# Design review: a minibinder against a polyubiquitin-like protein

The target, a polyubiquitin-like protein from jawed vertebrates, or possibly one domain of it: MGKIFQVIIYGLRDEKIIIDLGSTEEEMNNTTVLELKTKIVLRLPGNSDSPEDLRLIFANKELKDSAKLSDYQIKDNSVILMILRLPGKN

The starting design, a 65-residue minibinder: SLRFRRVDLPDGTRVYVAIEEDDNGYYDIYVAEKVNGRLLVLYRNEDSDEYYSREYDVPESEILQ

A model of the two together, with the target as the first chain:
Amino acid sequence: MGKIFQVIIYGLRDEKIIIDLGSTEEEMNNTTVLELKTKIVLRLPGNSDSPEDLRLIFANKELKDSAKLSDYQIKDNSVILMILRLPGKN
Amino acid sequence: SLRFRRVDLPDGTRVYVAIEEDDNGYYDIYVAEKVNGRLLVLYRNEDSDEYYSREYDVPESEILQ
């Protein structure tokens, strides 16, 4: 049975999403930030926001869409903070 | 006005954020670091790849969790 590499996405309101990134470390390392954001948005309820509007923070750095996860030394089971733009008042 | 919050992540790391309501009623959120007892807030200019910082002297009692 093969290993599943994953990251833990944590939101400011204690949201927790576990994202599977593949069965090899190479697959995880070559995943782009934009690909990760796309996977996260698919898990968010009733949201039509673009993945580009999602902000991810790891080690106090905001992740750039075109970078790979390995560029930030993200590893299996790393915890990544997600920041959603909060809806405004009516 | 700028508000400050501490987020304790499940892996035990502690992240500070500064929160500002924009003109549209959305909250802008900035990453902060605690350095020498102060909060150093990192800002990014979207038109350049440069970051700049500002220090804030924020008592711990004013940092929300």
């Amino acid at each position: 049975m093969g290993k599943i590499f994953q990251v833990i996405i944590y939101g400011l309101r204690d949201e927790k999403i576990i994202i599977d990134l593949g069965s090899t470390e190479e697959e995880m390392n070559n995943t782009t930030v934009l690909e990760l954001k796309t996977k996260i948005v698919l898990r968010l309820p009733g949201n039509s926001d673009s993945p580009e509007d999602l902000r991810l923070i790891f080690a106090n750095k905001e992740l750039k869409d075109s970078a790979k996860l390995s560029d930030y030394q993200i590893k299996d089971n790393s915890v990544i903070l997600m920041i959603l733009r909060l809806p405004g008042k009516n | 006005s700028l508000r400050f919050r501490r987020v304790d992540l499940p892996d035990g790391t502690r992240v500070y954020v500064a929160i500002e309501e924009d003109d549209n009623g959305y909250y802008d959120i900035y990453v902060a670091e605690k350095v020498n007892g102060r909060l150093l807030v990192l800002y990014r200019n979207e038109d350049s790849d440069e970051y700049y910082s500002r220090e804030y002297d924020v008592p711990e009692s004013e940092i929300l969790q």

The site is a largely hydrophobic face formed by target Tyr10, Ile57, Val79, Leu81 and Ile83 on strands and target Leu12 on a loop. Around it lie polar target residues, including Arg55, Asn60, Arg85 and Lys89. The starting binder covers this face with its first three strands and the loop after strand 1.

All structures and binding outcomes here are computed predictions, and none has been measured. Each step edits the template, meaning the best design so far. Target residues are identified as such, and all others belong to the binder.

## 1. Asp22Gly and Tyr26Asp

Asp22 on strand 2 has no lasting contact with the target, while Tyr26 on strand 3 rests against target Arg85 and Pro87. Replacing them with glycine and aspartate leaves predicted affinity about level, and the template stays.

Asp26 forms a salt bridge with target Arg85, which may make up for the lost ring. Gly22 remains out of contact.

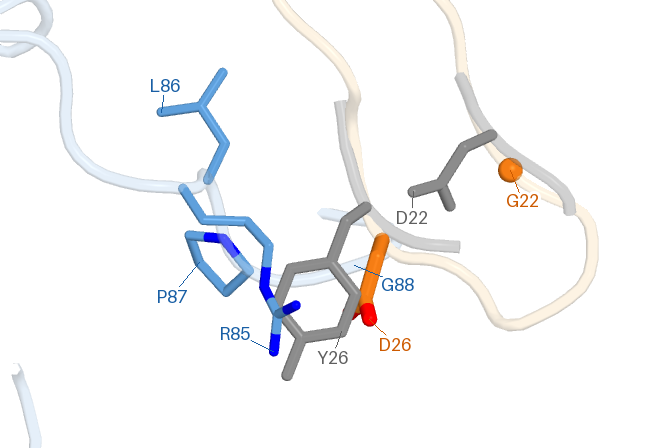
Tyr26Asp and Asp22Gly, with old side chains in gray, new in orange, and target Arg85, Leu86, Pro87 and Gly88 in blue. Here and below, any dashes link polar atoms that lie close in one sampled model; the description keeps to bonds found in a majority of the models.

## 2. Arg5Asn and Tyr26Asn

Asparagine replaces both Arg5, which hydrogen-bonds from strand 1 to the backbone of target Leu12, and Tyr26, beside target Arg85 and Pro87. The pair comes out behind in the prediction.

The variant cannot be placed reliably on the target. Asn5 may be too short to reach, and neutral Asn26 cannot trade ring packing for a salt bridge.

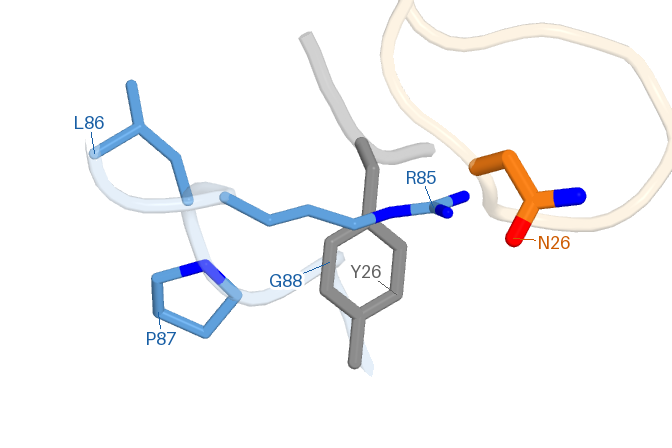
Tyr26Asn, with the variant overlaid on the earlier design's pose, beside target Arg85 through Gly88.

## 3. Leu9Pro and Tyr26Phe

Leu9, on strand 1 against target Tyr10 and Val79, becomes proline. Tyr26, against target Arg85 and Pro87, loses its hydroxyl. Predicted affinity falls.

The binding geometry is uncertain. Proline is the likelier cause, since it lacks the backbone NH used in strand pairing, whereas phenylalanine preserves the ring.

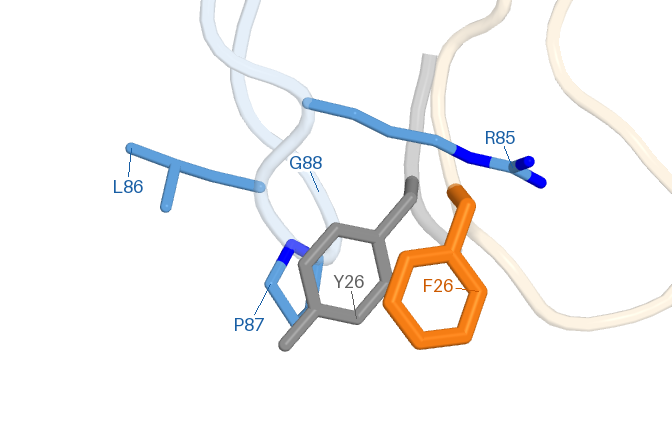
Tyr26Phe near target Arg85, Leu86, Pro87 and Gly88.

## 4. Gly25Tyr and Val31Arg

Both edits fall on strand 3, where Gly25 grazes target Gly88 and Lys89 and Val31 sits on target Ile57. Together they are expected to reduce affinity sharply.

No dependable pose emerges. Arginine probably suits the hydrophobic contact poorly, although a bulky tyrosine in place of glycine could also strain the binder.

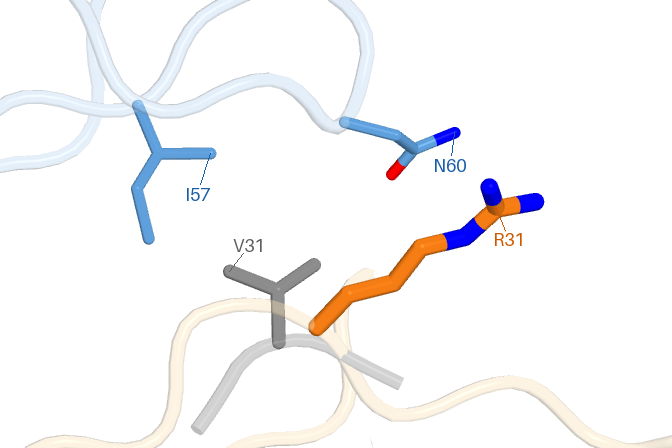
Val31Arg with target Ile57 and Asn60.

## 5. Leu9Lys and Glu33Lys

Lysine replaces Leu9, which touches target Tyr10 and Val79, and Glu33, which meets target Asn60 from strand 3. This variant comes out far behind in the prediction.

Its placement is too uncertain to assign contacts. Burying a charge at position 9 would plausibly be costly, and added positive charge may also be unwelcome near the site's basic rim.

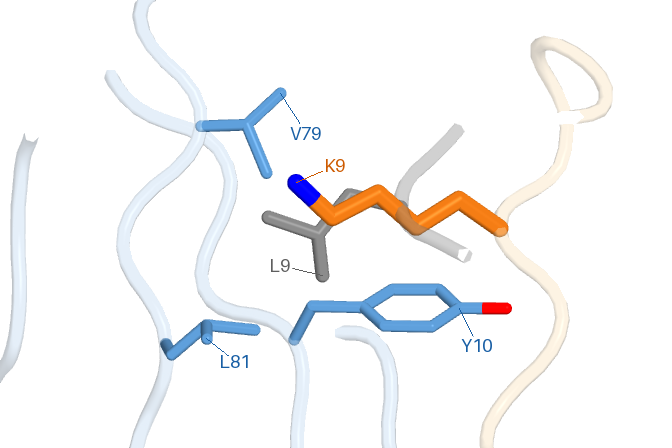
Leu9Lys with target Tyr10, Val79 and Leu81.

## 6. Val31Leu and Arg44Pro

Val31, on target Ile57, grows to leucine, and Arg44, on strand 4 without a stable target contact, becomes proline. Predicted affinity rises, and both edits enter the template.

Leu31 keeps target Ile57 and also reaches target Asn60, while Leu9 picks up target Leu81. Pro44 makes no lasting contact here. Fuller packing by leucine is a reasonable explanation, but proline could contribute through the binder's shape.

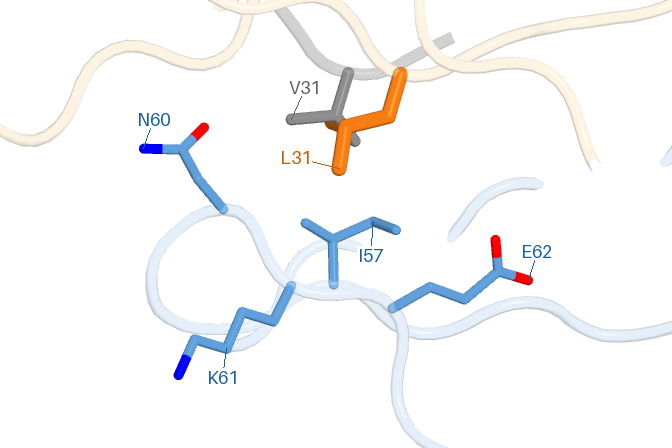
Val31Leu beside target Ile57, Asn60, Lys61 and Glu62.

## 7. Ile29Ala and Asn45Asp

Ile29 on strand 3 lies against target Ile83 and Leu86, and its backbone hydrogen-bonds to target Arg55. Asn45 sits in a loop with no steady partner. With alanine and aspartate in their places, the prediction is essentially unchanged, and neither edit is kept.

Ala29 retains the backbone bond and target Ile83 but loses target Leu86. Elsewhere, the Arg14 backbone bonds to target Asn60, and Asp28 forms a salt bridge with target Arg85. These gains may offset the loss, or isoleucine's bulk may simply add little.

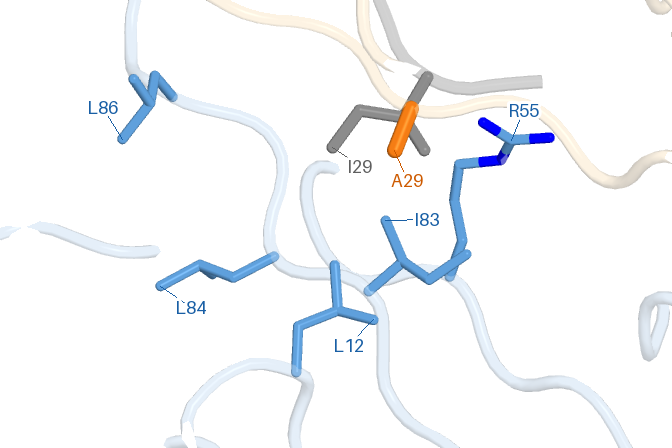
Ile29Ala among target Leu12, Arg55, Ile83, Leu84 and Leu86.

## 8. Arg5Phe and Gly25Gln

Phenylalanine replaces Arg5, which bonds to the backbone of target Leu12. Glutamine replaces Gly25, which has no regular contact in this template. The combination is expected to reduce affinity.

Phe5 finds no lasting partner, and Gln25 only brushes target Gly88 and Lys89. Losing contact at position 5 may explain the drop, though so might losing glycine's backbone freedom.

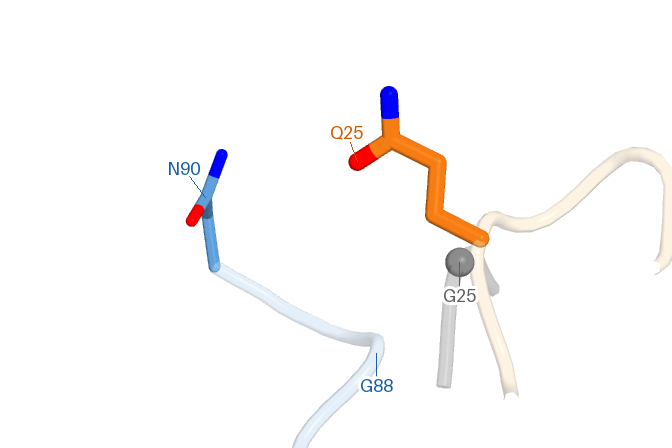
Gly25Gln near target Gly88 and Asn90.

## 9. Asp11Ile and Glu33Asp

Asp11, in the loop against target Val79, becomes isoleucine. Glu33, now only skimming target Asn60, shortens to aspartate. Predicted affinity falls steeply.

There is no trustworthy pose to explain this. Isoleucine looks like a natural partner for valine, but aspartate often stabilizes tight turns, and the loop may need it for shape. The edit at position 33 could share the blame.

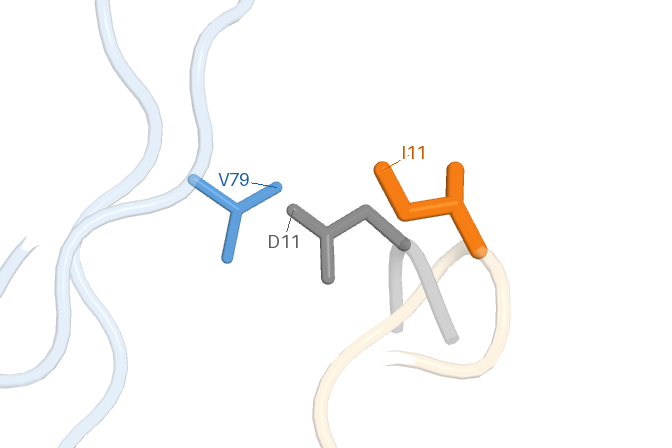
Asp11Ile beside target Val79.

## 10. Asp11Glu and Val17Ser

Asp11, against target Val79, lengthens to glutamate, while Val17 on strand 2, lightly touching target Ile83, becomes serine. The prediction puts this variant far behind the template.

Again the pose is unresolved. Keeping the negative charge at position 11 does not protect this pair: the loop may need aspartate's exact length, or serine may weaken the strand and its nonpolar face.

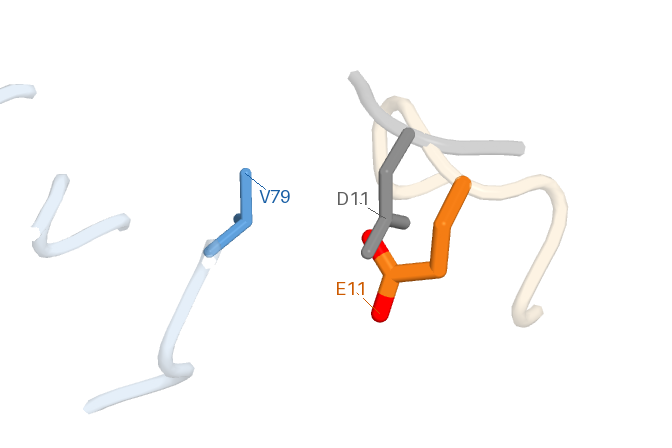
Asp11Glu beside target Val79.

## 11. Ile29Gln and Leu40Lys

Glutamine replaces Ile29, which contacts target Ile83 and Leu86 and bonds through its backbone to target Arg55. Lysine replaces Leu40, on strand 4 with no regular target contact. The pair is expected to enhance affinity and is carried forward.

Gln29 lies along target Ile83 and Leu84 and hydrogen-bonds to the latter's backbone. Pro10 gains contact with target Val79, Val17 with target Ile83, and the Arg14 backbone with target Asn60. Glutamine plausibly helps by combining a stem that packs with a tip that bonds. Lys40 stays out of contact, though an indirect effect is possible.

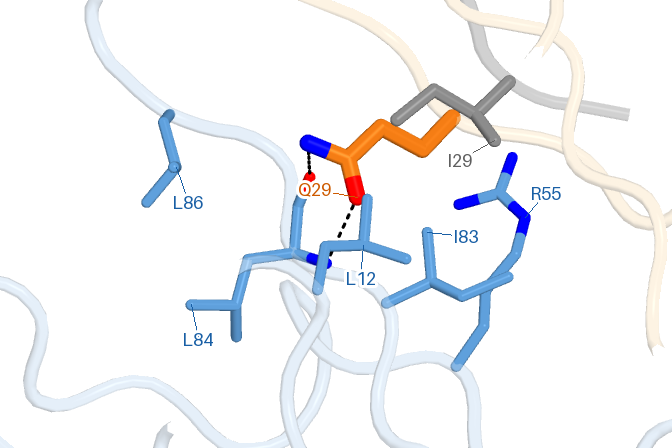
Ile29Gln among target Leu12, Arg55, Ile83, Leu84 and Leu86.

## 12. Arg5Lys and Glu33Leu

In the current template, Arg5 sits close to the like charge of target Arg13, and Glu33 has no stable contact. With lysine and leucine there, the design comes out ahead in the prediction and becomes the template.

Lys5 rests on target Leu12. Both Leu33 and Leu31 gain packing against target Asn60, and Glu46 forms a salt bridge with target Arg85. Eased repulsion and better packing may both contribute; this step cannot separate them.

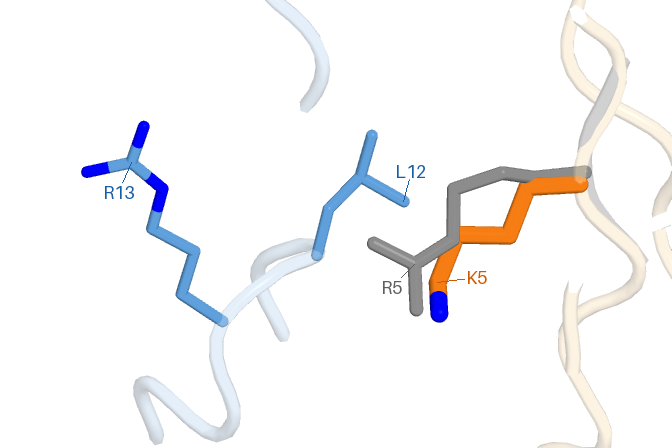
Arg5Lys with target Leu12 and Arg13.

## 13. Gln29Val and Leu33Ser

Gln29 now touches target Leu12, Ile83 and Leu84, bonding to the backbone of the last through both its side chain and its own backbone. It becomes valine, while Leu33, on target Asn60, becomes serine. Predicted affinity falls.

Val29 keeps target Leu12 and Ile83 and the backbone bond to target Arg55, but lets go of target Leu84. Ser33 makes no lasting contact. Val17 also loses target Leu12 and Ile83, and Tyr30 loses target Arg55. Either shorter side chain could be loosening the interface.

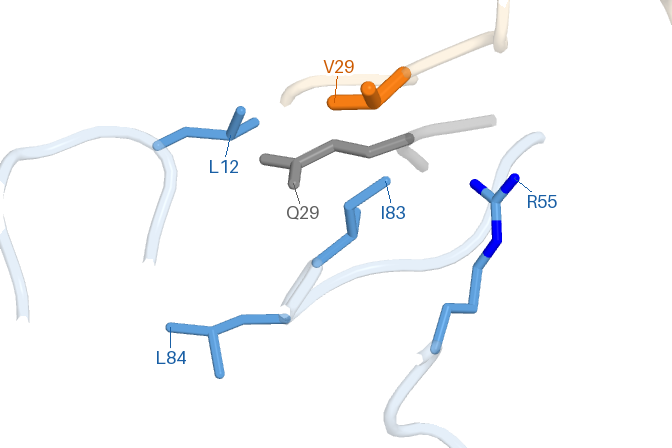
Gln29Val with target Leu12, Arg55, Ile83 and Leu84.

## 14. Asp11Phe and Asp22Glu

Phenylalanine replaces Asp11 at target Val79, and glutamate replaces Asp22, which lacks a steady contact. The edits are expected to reduce affinity greatly.

Phe11 only grazes target Val79. Val7 gains target Leu81, but Arg14 loses its bond to target Asn60, Pro44 the packing it now has on target Arg55, and Glu46 its salt bridge to target Arg85. Such scattered losses suggest that an altered loop shifts how the binder sits.

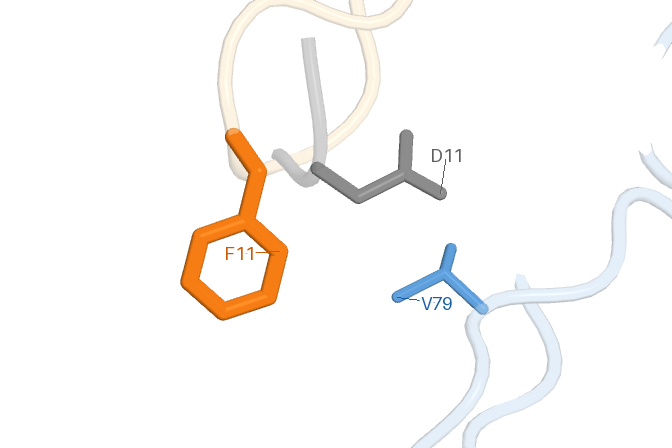
Asp11Phe beside target Val79.

## 15. Gln29Asn and Tyr51Val

Gln29, engaged with target Leu12, Arg55, Ile83 and Leu84, shortens by a methylene. Tyr51 on strand 5, just brushing target Glu62, becomes valine. The variant comes out behind in the prediction.

Asn29 keeps target Ile83 and the side-chain bond to target Leu84, but loses the other packing and the bonds made by its own backbone. Val51 is out of contact, and Pro44 loses target Arg55. Glutamine's length probably matters alongside its amide, though Val51 may contribute.

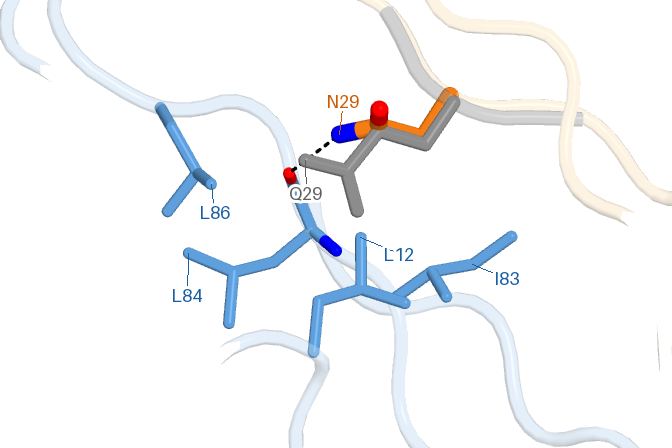
Gln29Asn with target Leu12, Ile83, Leu84 and Leu86.

## 16. Asp22Glu and Tyr51Glu

Glutamate replaces both Asp22, which has no regular partner, and Tyr51, at the edge of target Glu62. Predicted affinity holds about steady, and the template stays.

Neither glutamate makes a lasting contact. This tolerance points toward Asp11Phe and Gln29Asn as the likelier causes of the losses in steps 14 and 15.

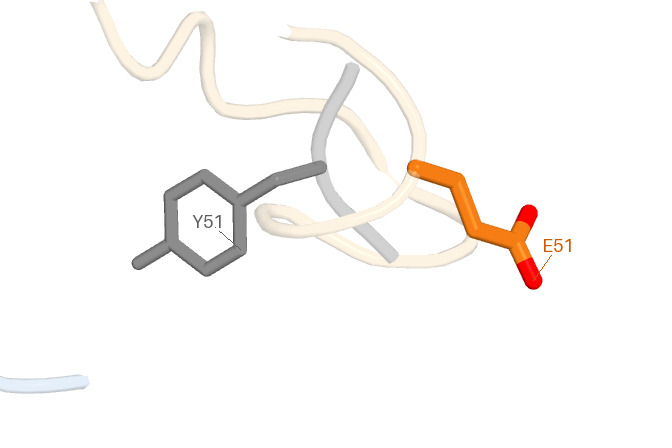
Tyr51Glu, with the old binder overlaid on the new pose and no target residue near enough to draw.

## The best design and what the target favors

The best design is the template from step 12: SLRFKRVDLPDGTRVYVAIEEDDNGYYDQYLALKVNGRLKVLYPNEDSDEYYSREYDVPESEILQ

It carries Arg5Lys, Ile29Gln, Val31Leu, Glu33Leu, Leu40Lys and Arg44Pro. It comes out far ahead of the start in the prediction, with a confidently modelled interface.

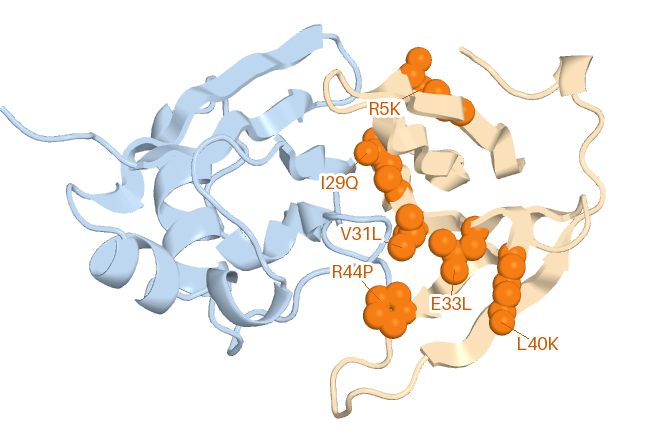
The final complex, with the target in pale blue, the binder in pale orange, and side chains that differ from the start as orange spheres.

The predictions favor nonpolar cover across the target's strands: Leu9, Pro10 and Val15 over the patch of target Tyr10, Val79 and Leu81, Val17 on target Leu12 and Ile83, Leu31 on target Ile57, and Leu33 beside target Asn60. At position 29 they favor glutamine, long enough to pack while bonding to the backbone of target Leu84. At the rim, the favored design places flexible Lys5 on target Leu12 and pairs acidic Glu46 and Asp49 with target Arg85 and Lys64, although neither acid is itself varied.

The predictions also favor keeping Asp11, since every variant that replaces it falls far behind. They argue against positive charge at positions 9 and 31, proline at 9, asparagine or phenylalanine at 5, bulk at 25, serine at 17, and shorter substitutes for Gln29 or Leu33. Positions 22 and 51 appear more permissive. Because every step pairs two edits, each preference at a single position remains an inference.